User: The target is a thioesterase from Verrucomicrobiota.

Target sequence: MFYDTDAAGVVHNIAYLRFIEKNRTLLASELGLNYKEMATSGIYGAVIRIEIDYRRPGLLGDNLKVRGWLDSVKRVKFWCGFEIFRADDNQILVASKQELALVKMPEAKPTRLPPDLKEYIKE

Starting minibinder: MERLLKAKAWPEGDLYKIILIVENEKGEKEVRKYEIPLEEYMKYSEEDRLQIKDKKGFPLISFPPLIIQ

Predicted structure:
């Protein structure tokens, strides 16, 4: 699959955000956060804060991979890290940190995290 | 051409704040600050393909939505 690139074949920043979003959804499943079941109870994930470092450009034809992990949990918030790297040499192109919460709608209030969530924190 | 080096975005009151660190055409780092009404940001986040750009073509709304499905 071709990535979104500019005229020089450089991957656009929005493509990286979409890769991270997909990985974040898979990560949530691995953390035991079943978004479909949560939605039936009016509970949704919300990205509160996002930081992204675009360390190196990706080029057309690069084999890019994304990895994501649970970095920490505190009260009703949890923090995830993401890295986009080139599979051939493991060079990190993009690094992101995101602060998330589970919110109950319609009140949009943070809700209790699963008590075993902190067992998934990557060392 | 200009390159985006770092982006941060967070809610503060009724605003969603954005900071971009850009390497300009001279190779110098510039800090660009933007504020979007939180209500408007949430609208754009629900349509994750919608993009608003600054005067120089940088996307201002490319961050994940506040509520994930």
């Amino acid at each position: 699959m071709f990535y979104d690139t500019d005229a020089a074949g450089v991957v656009h920043n929005i493509a990286y955000l979409r890769f991270i979003e997909k990985n974040r959804t898979l990560l949530a499943s691995e953390l035991g956060l079943n978004y479909k079941e949560m939605a039936t109870s009016g509970i949704y994930g919300a990205v509160i804060r996002i930081e992204i470092d675009y360390r190196r450009p990706g080029l057309l034809g690069d084999n890019l991979k994304v990895r994501g992990w649970l970095d920490s949990v505190k009260r009703v918030k949890f923090w995830c890290g993401f890295e986009i790297f080139r599979a051939d040499d493991n060079q990190i192109l993009v690094a992101s940190k995101q602060e998330l919460a589970l919110v109950k709608m319609p009140e949009a209030k943070p809700t209790r995290l699963p008590p075993d969530l902190k067992e998934y924190i990557k060392e | 051409m200009e390159r985006l080096l770092k982006a941060k975005a967070w809610p503060e009151g009724d605003l969603y704040k954005i900071i971009l660190i850009v390497e300009n055409e001279k190779g110098e780092k510039e800090v660009r600050k933007y504020e979007i009404p939180l209500e408007e940001y949430m609208k754009y986040s629900e349509e994750d393909r919608l993009q608003i750009k600054d005067k120089k073509g940088f996307p201002l709304i490319s961050f994940p939505p506040l509520i994930i499905q």

Model: All structures and binding changes here are computational predictions, unconfirmed by measurement.

User: Is the binder with Arg3→Phe, Arg49→Ala and Ile67→Val better or worse at binding than the starting design?

Model: It is predicted to be far worse. Binder Ile67 originally rests against target Tyr44, while neither arginine has a steady target contact. The variant cannot be placed reliably on the target, so the cause is unclear. The starting design remains the baseline, on which the next step builds.

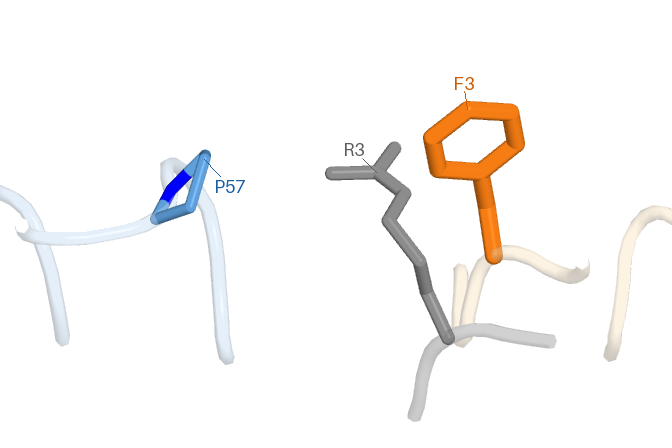
Arg3→Phe overlaid on the baseline pose near target Pro57, with the old side chain gray, the new one orange and target residues blue. Only one of the repeated predictions is pictured each time, with dashes for its possible hydrogen bonds; only those that persist from model to model count as bonds in the text.

User: How does the variant with Pro11→Ile, Ser62→Ala and Leu66→Tyr fare against the baseline?

Model: It fares far better in the predictions and becomes the baseline. In the binder's first strand, Pro11 only leans on target Ile48, whereas Ile11 forms a backbone hydrogen bond with it. Proline lacks a backbone NH, so replacing it plausibly extends the strand pairing, though this step isolates no replacement. Binder residue 62 shifts its light touch from target Leu17 to Ile50. The gain comes despite binder residue 66 losing its backbone bond to target Val47, and binder Pro64 leaving target Arg24.

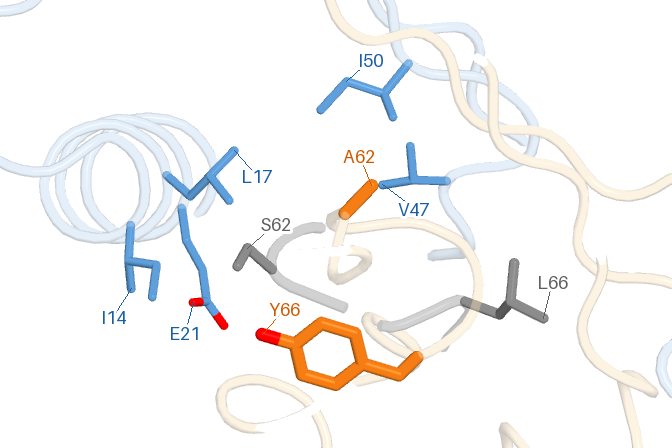
Leu66→Tyr and Ser62→Ala with target Ile14, Leu17, Glu21, Val47 and Ile50.

User: Do Ala9→Glu and Pro59→Tyr make a stronger binder?

Model: No, the prediction is a much weaker one. Binder Ala9 pairs through its backbone with target Ile50, while Pro59, in a binder loop, has no lasting contact. A charge beside nonpolar Ile50 might be costly, but the variant yields no dependable pose to check this against.

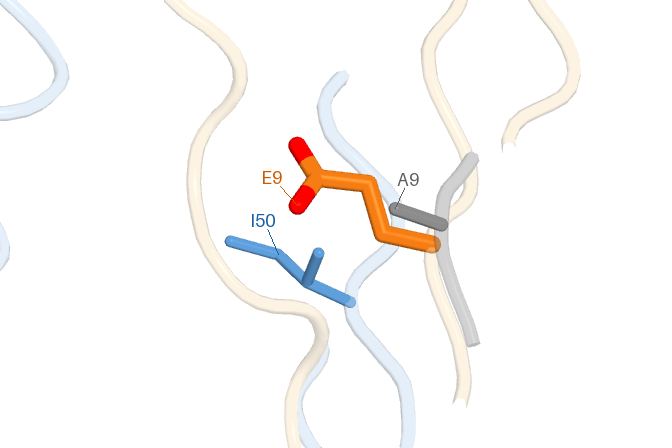
Ala9→Glu overlaid on the baseline pose beside target Ile50.

User: I'm deciding whether to order the variant with Leu4→Val, Leu5→Phe and Pro64→Ile. Does it bind better or worse?

Model: Worse; predicted binding drops sharply. In the baseline, Leu4 lies against target Asn13 and Tyr54, Leu5 bonds to the Tyr54 backbone, and Pro64 covers target Val47 and Ile50. Disturbing both strand and loop may be too much, although the variant's placement is too uncertain to show new contacts.

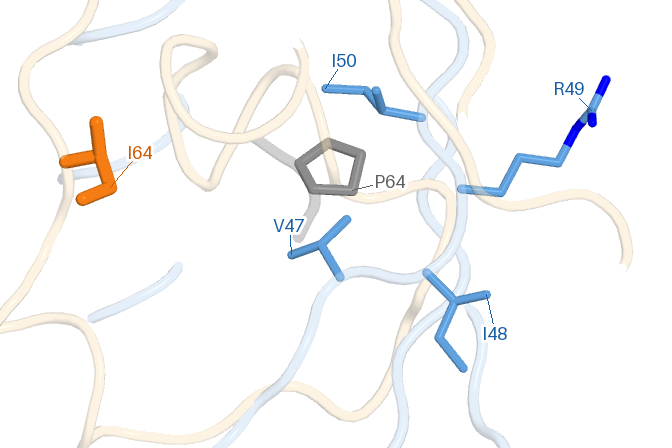
Pro64→Ile overlaid on the baseline pose beside target Val47 through Ile50.

User: I'm curious whether Ile11→Pro with Ile68→Leu leaves the target bound more firmly.

Model: No, less firmly, according to the model. Binder Pro11 touches target Ile48 but gives up the backbone bond. Binder Leu68 packs against target Arg24 and Gly45 but loses the backbone bond to Gly45. Those losses probably outweigh any relief from binder Lys8 no longer sitting near the similarly charged target Arg49.

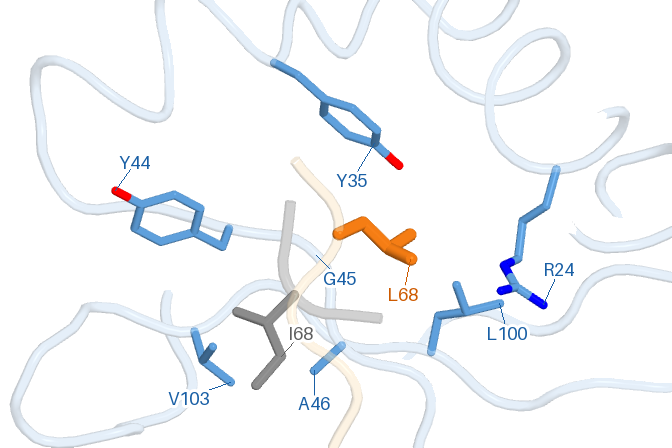
Ile68→Leu with target Arg24, Tyr35, Tyr44 and Gly45.

User: How would you characterise the impact of Leu4→Ile and Trp10→Glu on the bound state?

Model: It is predicted to be greatly destabilised. Binder Leu4 normally meets target Asn13 and Tyr54, and binder Trp10 lies against target Arg49. Glutamate could in principle pair with that arginine, but no credible complex emerges. The broad aromatic face may matter more than charge, or isoleucine may fit poorly at position 4.

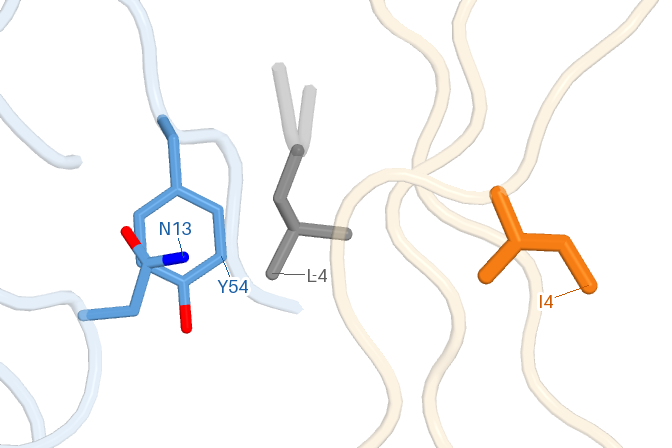
Leu4→Ile overlaid on the baseline pose with target Asn13 and Tyr54.

User: Is the variant with Leu4→Glu, Ile11→Met and Gln69→Trp worse at binding than the baseline, or better?

Model: Far worse, the model predicts. Binder Glu4 hydrogen-bonds to target Asn13 and stays against Tyr54, while Met11 keeps the backbone bond to target Ile48 and adds packing. Where binder Gln69 only grazes target Tyr44, tryptophan nestles among target residues including Tyr35, Phe78 and Leu100. Binder Tyr66 also gains target Val103 and Ala108. These richer contacts do not explain the loss.

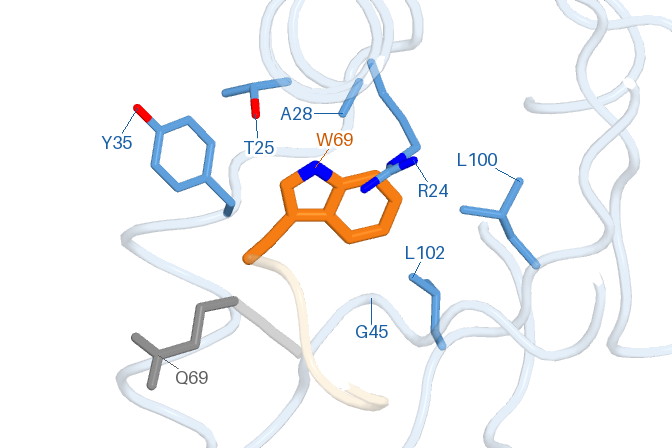
Gln69→Trp with target Thr25, Ala28, Tyr35, Leu100 and Leu102.

User: How does the variant with Phe63→Leu and Ile67→Leu fare?

Model: It is predicted to fare far better, and both replacements are carried forward. Binder Ile67 only brushes target Gly45 and Ala46, but Leu67 settles against Tyr44 and Met105, good partners for a nonpolar side chain. Binder Leu63 trades phenylalanine's packing against target Ile50 for a light touch on Leu17 and Ile50.

Elsewhere, binder Ile11 and Ala62 gain packing with target Ile48 and Ile14 respectively, and binder Arg49 forms a salt bridge with target Glu21. Together, the leucines may let the whole binder seat better.

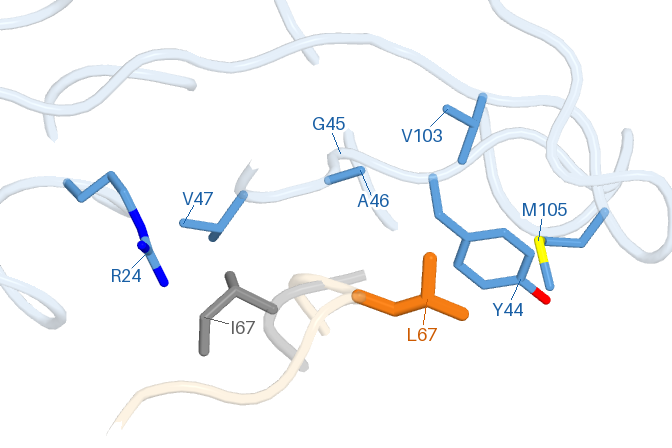
Ile67→Leu with target Tyr44, Gly45, Ala46 and Met105.

User: Is the variant with Leu5→Tyr and Lys6→Ile a stronger binder than this new baseline?

Model: No, it is expected to be much weaker. Binder Leu5 pairs with the backbone of target Tyr54, and Lys6 skims target Ile52, Asp53 and Tyr54. Losing a positive charge near Asp53 could hurt, but without a trustworthy pose for the variant that remains a guess.

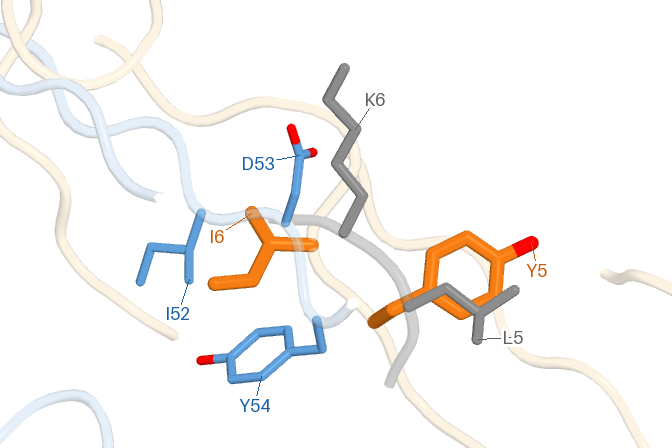
Leu5→Tyr and Lys6→Ile overlaid on the baseline pose with target Ile52, Asp53 and Tyr54.

User: If I order the variant with Glu46→Arg and Tyr66→Glu, should I expect better or worse binding?

Model: Worse; computed binding falls steeply. Binder Arg46 turns a like-charge encounter with target Glu21 into a salt bridge. Binder Glu66 keeps the backbone bond to target Val47 that Tyr66 makes in this baseline, and pairs with target Arg24. However, it loses the ring's packing on target Ala46 and puts its own negative charge near Glu21, while binder Pro59 comes off target Ile14. The salt bridges apparently cannot repay those costs.

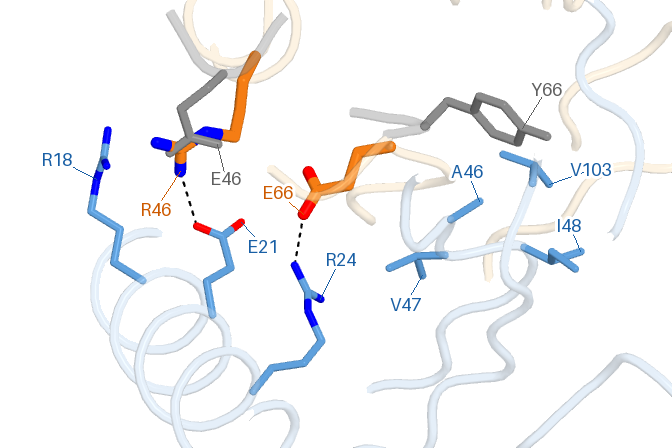
Tyr66→Glu and Glu46→Arg with target Glu21, Arg24, Ala46 and Val47.

User: Do Lys6→Asn, Lys8→His and Tyr66→Leu leave the target held more firmly?

Model: No, far less firmly in the prediction. Baseline Lys6 lightly touches the target strand, Lys8 lies against target Glu51 near target Arg49, and Tyr66 covers target Ala46. The variant finds no convincing placement, so the effects of losing the lysines and the ring cannot be separated.

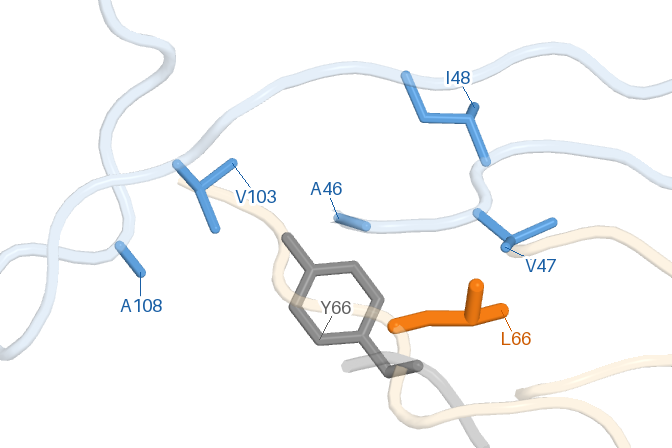
Tyr66→Leu with target Ala46, Val47, Ile48, Val103 and Ala108.

User: What do Trp10→Val, Pro64→Arg and Gln69→Phe do to the bound state?

Model: The modelled bound state is severely destabilised. Binder Trp10 and Pro64 ordinarily rest on target Arg49 and Ile50 respectively, while Gln69 has no stable partner. The new contacts cannot be assigned reliably, but shrinking the tryptophan and putting a charge beside Ile50 are both plausible liabilities.

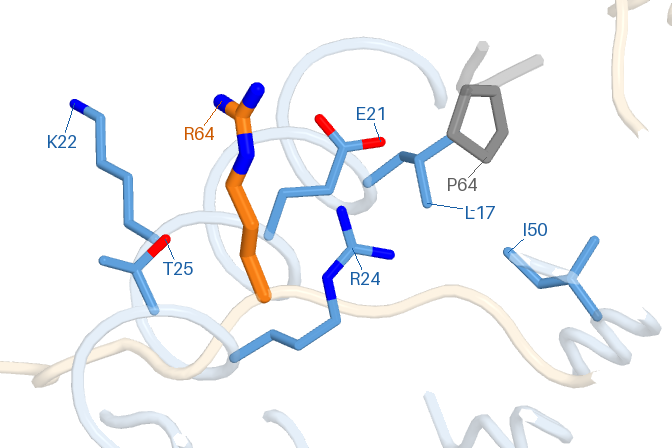
Pro64→Arg overlaid on the baseline pose with target Leu17, Glu21, Arg24 and Ile50.

User: Is the variant with Arg3→Phe, Pro59→Leu and Gln69→Ile better or worse at binding?

Model: It is computed to be much worse. Binder Leu59 still meets target Ile14 but lacks the hydrogen bond from the Pro59 backbone to target His12. Binder residue 3 loses a faint contact with target Pro57, and Ile69 merely grazes target Tyr44. The packing of binder Ile11 and Ala62 and the salt bridge from binder Arg49 also vanish, suggesting a shift across the interface.

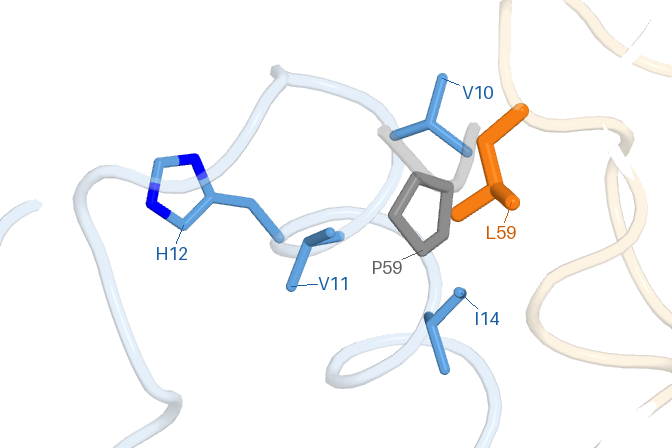
Pro59→Leu with target Val10, Val11, His12 and Ile14.

User: How does Ile68→Leu with Gln69→Ile fare against the baseline?

Model: It fares far worse in the model. Binder Ile68 fits among target Arg24, Tyr35, Gly45 and Val47 and bonds to the Gly45 backbone. Leu68 reaches only target Tyr44, and Ile69 just brushes Tyr35 and Gly45. Binder Ile11 and Ala62 again lose their packing, and binder Arg49 its salt bridge. Both steps containing Leu68 lose the Gly45 bond, so isoleucine's branching probably suits this site, though neither changes it alone.

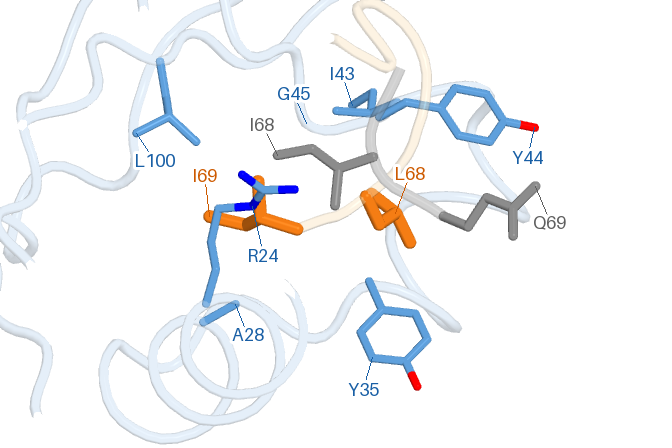
Ile68→Leu and Gln69→Ile with target Arg24, Tyr35, Tyr44 and Gly45.

User: Do Ala7→Trp and Lys8→Ile give a stronger binder?

Model: No, a far weaker one is predicted. Binder Trp7 keeps the backbone bond to target Ile52 and adds packing on Ile50 and Ile52. Ile8 stays against target Glu51, binder Lys6 gains a salt bridge there, and binder Leu63 meets target Glu21. But binder Ile11, Ala62 and Pro64 lose their packing, perhaps because the bulky tryptophan crowds the loop away from target Ile50.

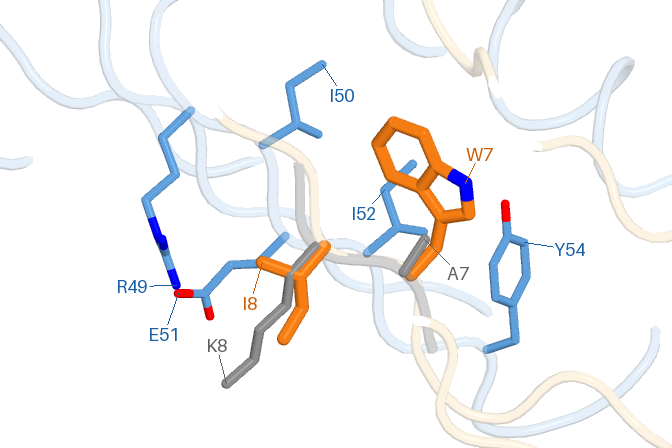
Ala7→Trp and Lys8→Ile with target Arg49, Ile50, Glu51 and Ile52.

User: I'm considering ordering the variant with Ala62→Ser and Tyr66→Phe. Does it bind better or worse?

Model: Neither; predicted binding is about the same, and the baseline stays. Like alanine, binder Ser62 sits against target Ile14. Binder Phe66 preserves the packing on target Ala46 and the backbone bond to Val47, suggesting that tyrosine's hydroxyl contributes little.

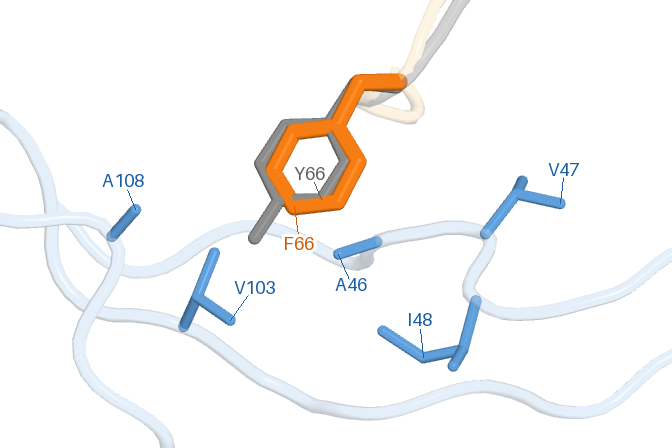
Tyr66→Phe with target Ala46, Val47, Ile48, Val103 and Ala108.

User: Would Lys8→Val and Arg49→Ile leave the target more firmly bound?

Model: No, much less firmly, by prediction. Binder Lys8 sits near target Arg49, and binder Arg49 near target Arg18, so these replacements remove possible repulsion. Yet the lysine also packs against target Glu51, and the binder's arginine pairs with target Glu21. Those contacts may matter more, although the variant has no reliable pose to confirm it.

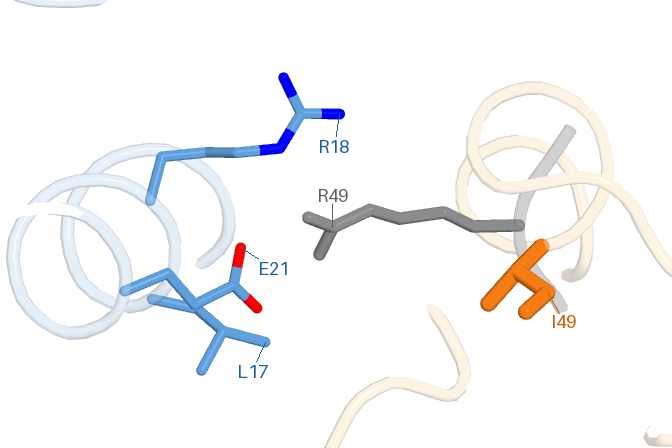
Binder Arg49→Ile overlaid on the baseline pose with target Leu17, Arg18 and Glu21.

User: Which design comes out best overall?

Model: The one carrying Pro11→Ile, Ser62→Ala, Phe63→Leu, Leu66→Tyr and Ile67→Leu. It is predicted to bind far better than the start, with a confidently modelled interface.

Its sequence: MERLLKAKAWIEGDLYKIILIVENEKGEKEVRKYEIPLEEYMKYSEEDRLQIKDKKGFPLIALPPYLIQ

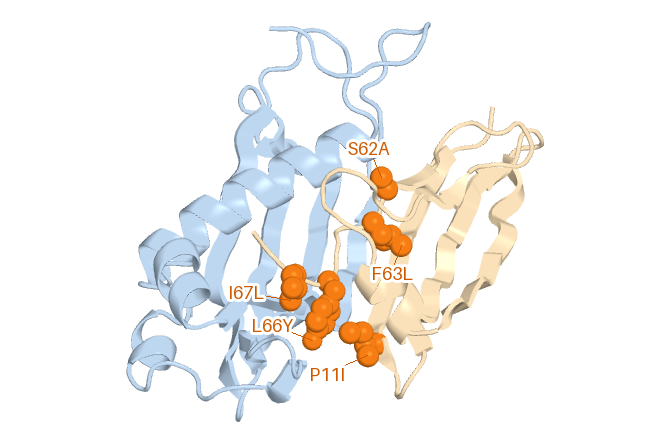
The final complex, with the target pale blue, the binder pale orange and side chains that differ from the start as orange spheres.

User: What does this target want from a binder?

Model: The predictions favor a strand whose residues 5, 7, 9 and 11 pair through their backbones with target Tyr54, Ile52, Ile50 and Ile48. Alanine appears to suit binder positions 7 and 9, and isoleucine position 11, while Leu4, Lys8 and Trp10 cover target Tyr54, Glu51 and Arg49.

They also favor a largely nonpolar end to the binder: Pro59 and a small residue 62 against target Ile14, Pro64 on target Ile50, and an aromatic residue 66 over target Ala46. Leucines do well together at binder positions 63 and 67, the latter meeting target Tyr44 and Met105, with Ile68 anchored at target Gly45. Binder Arg49 adds a salt bridge to target Glu21.

They disfavor variants with proline at binder position 11, leucine at 68, glutamate at 66 or great bulk at 7, though every step combines replacements, so individual blame is an inference. Extra packing or salt bridges generally do not help when established contacts are lost in exchange.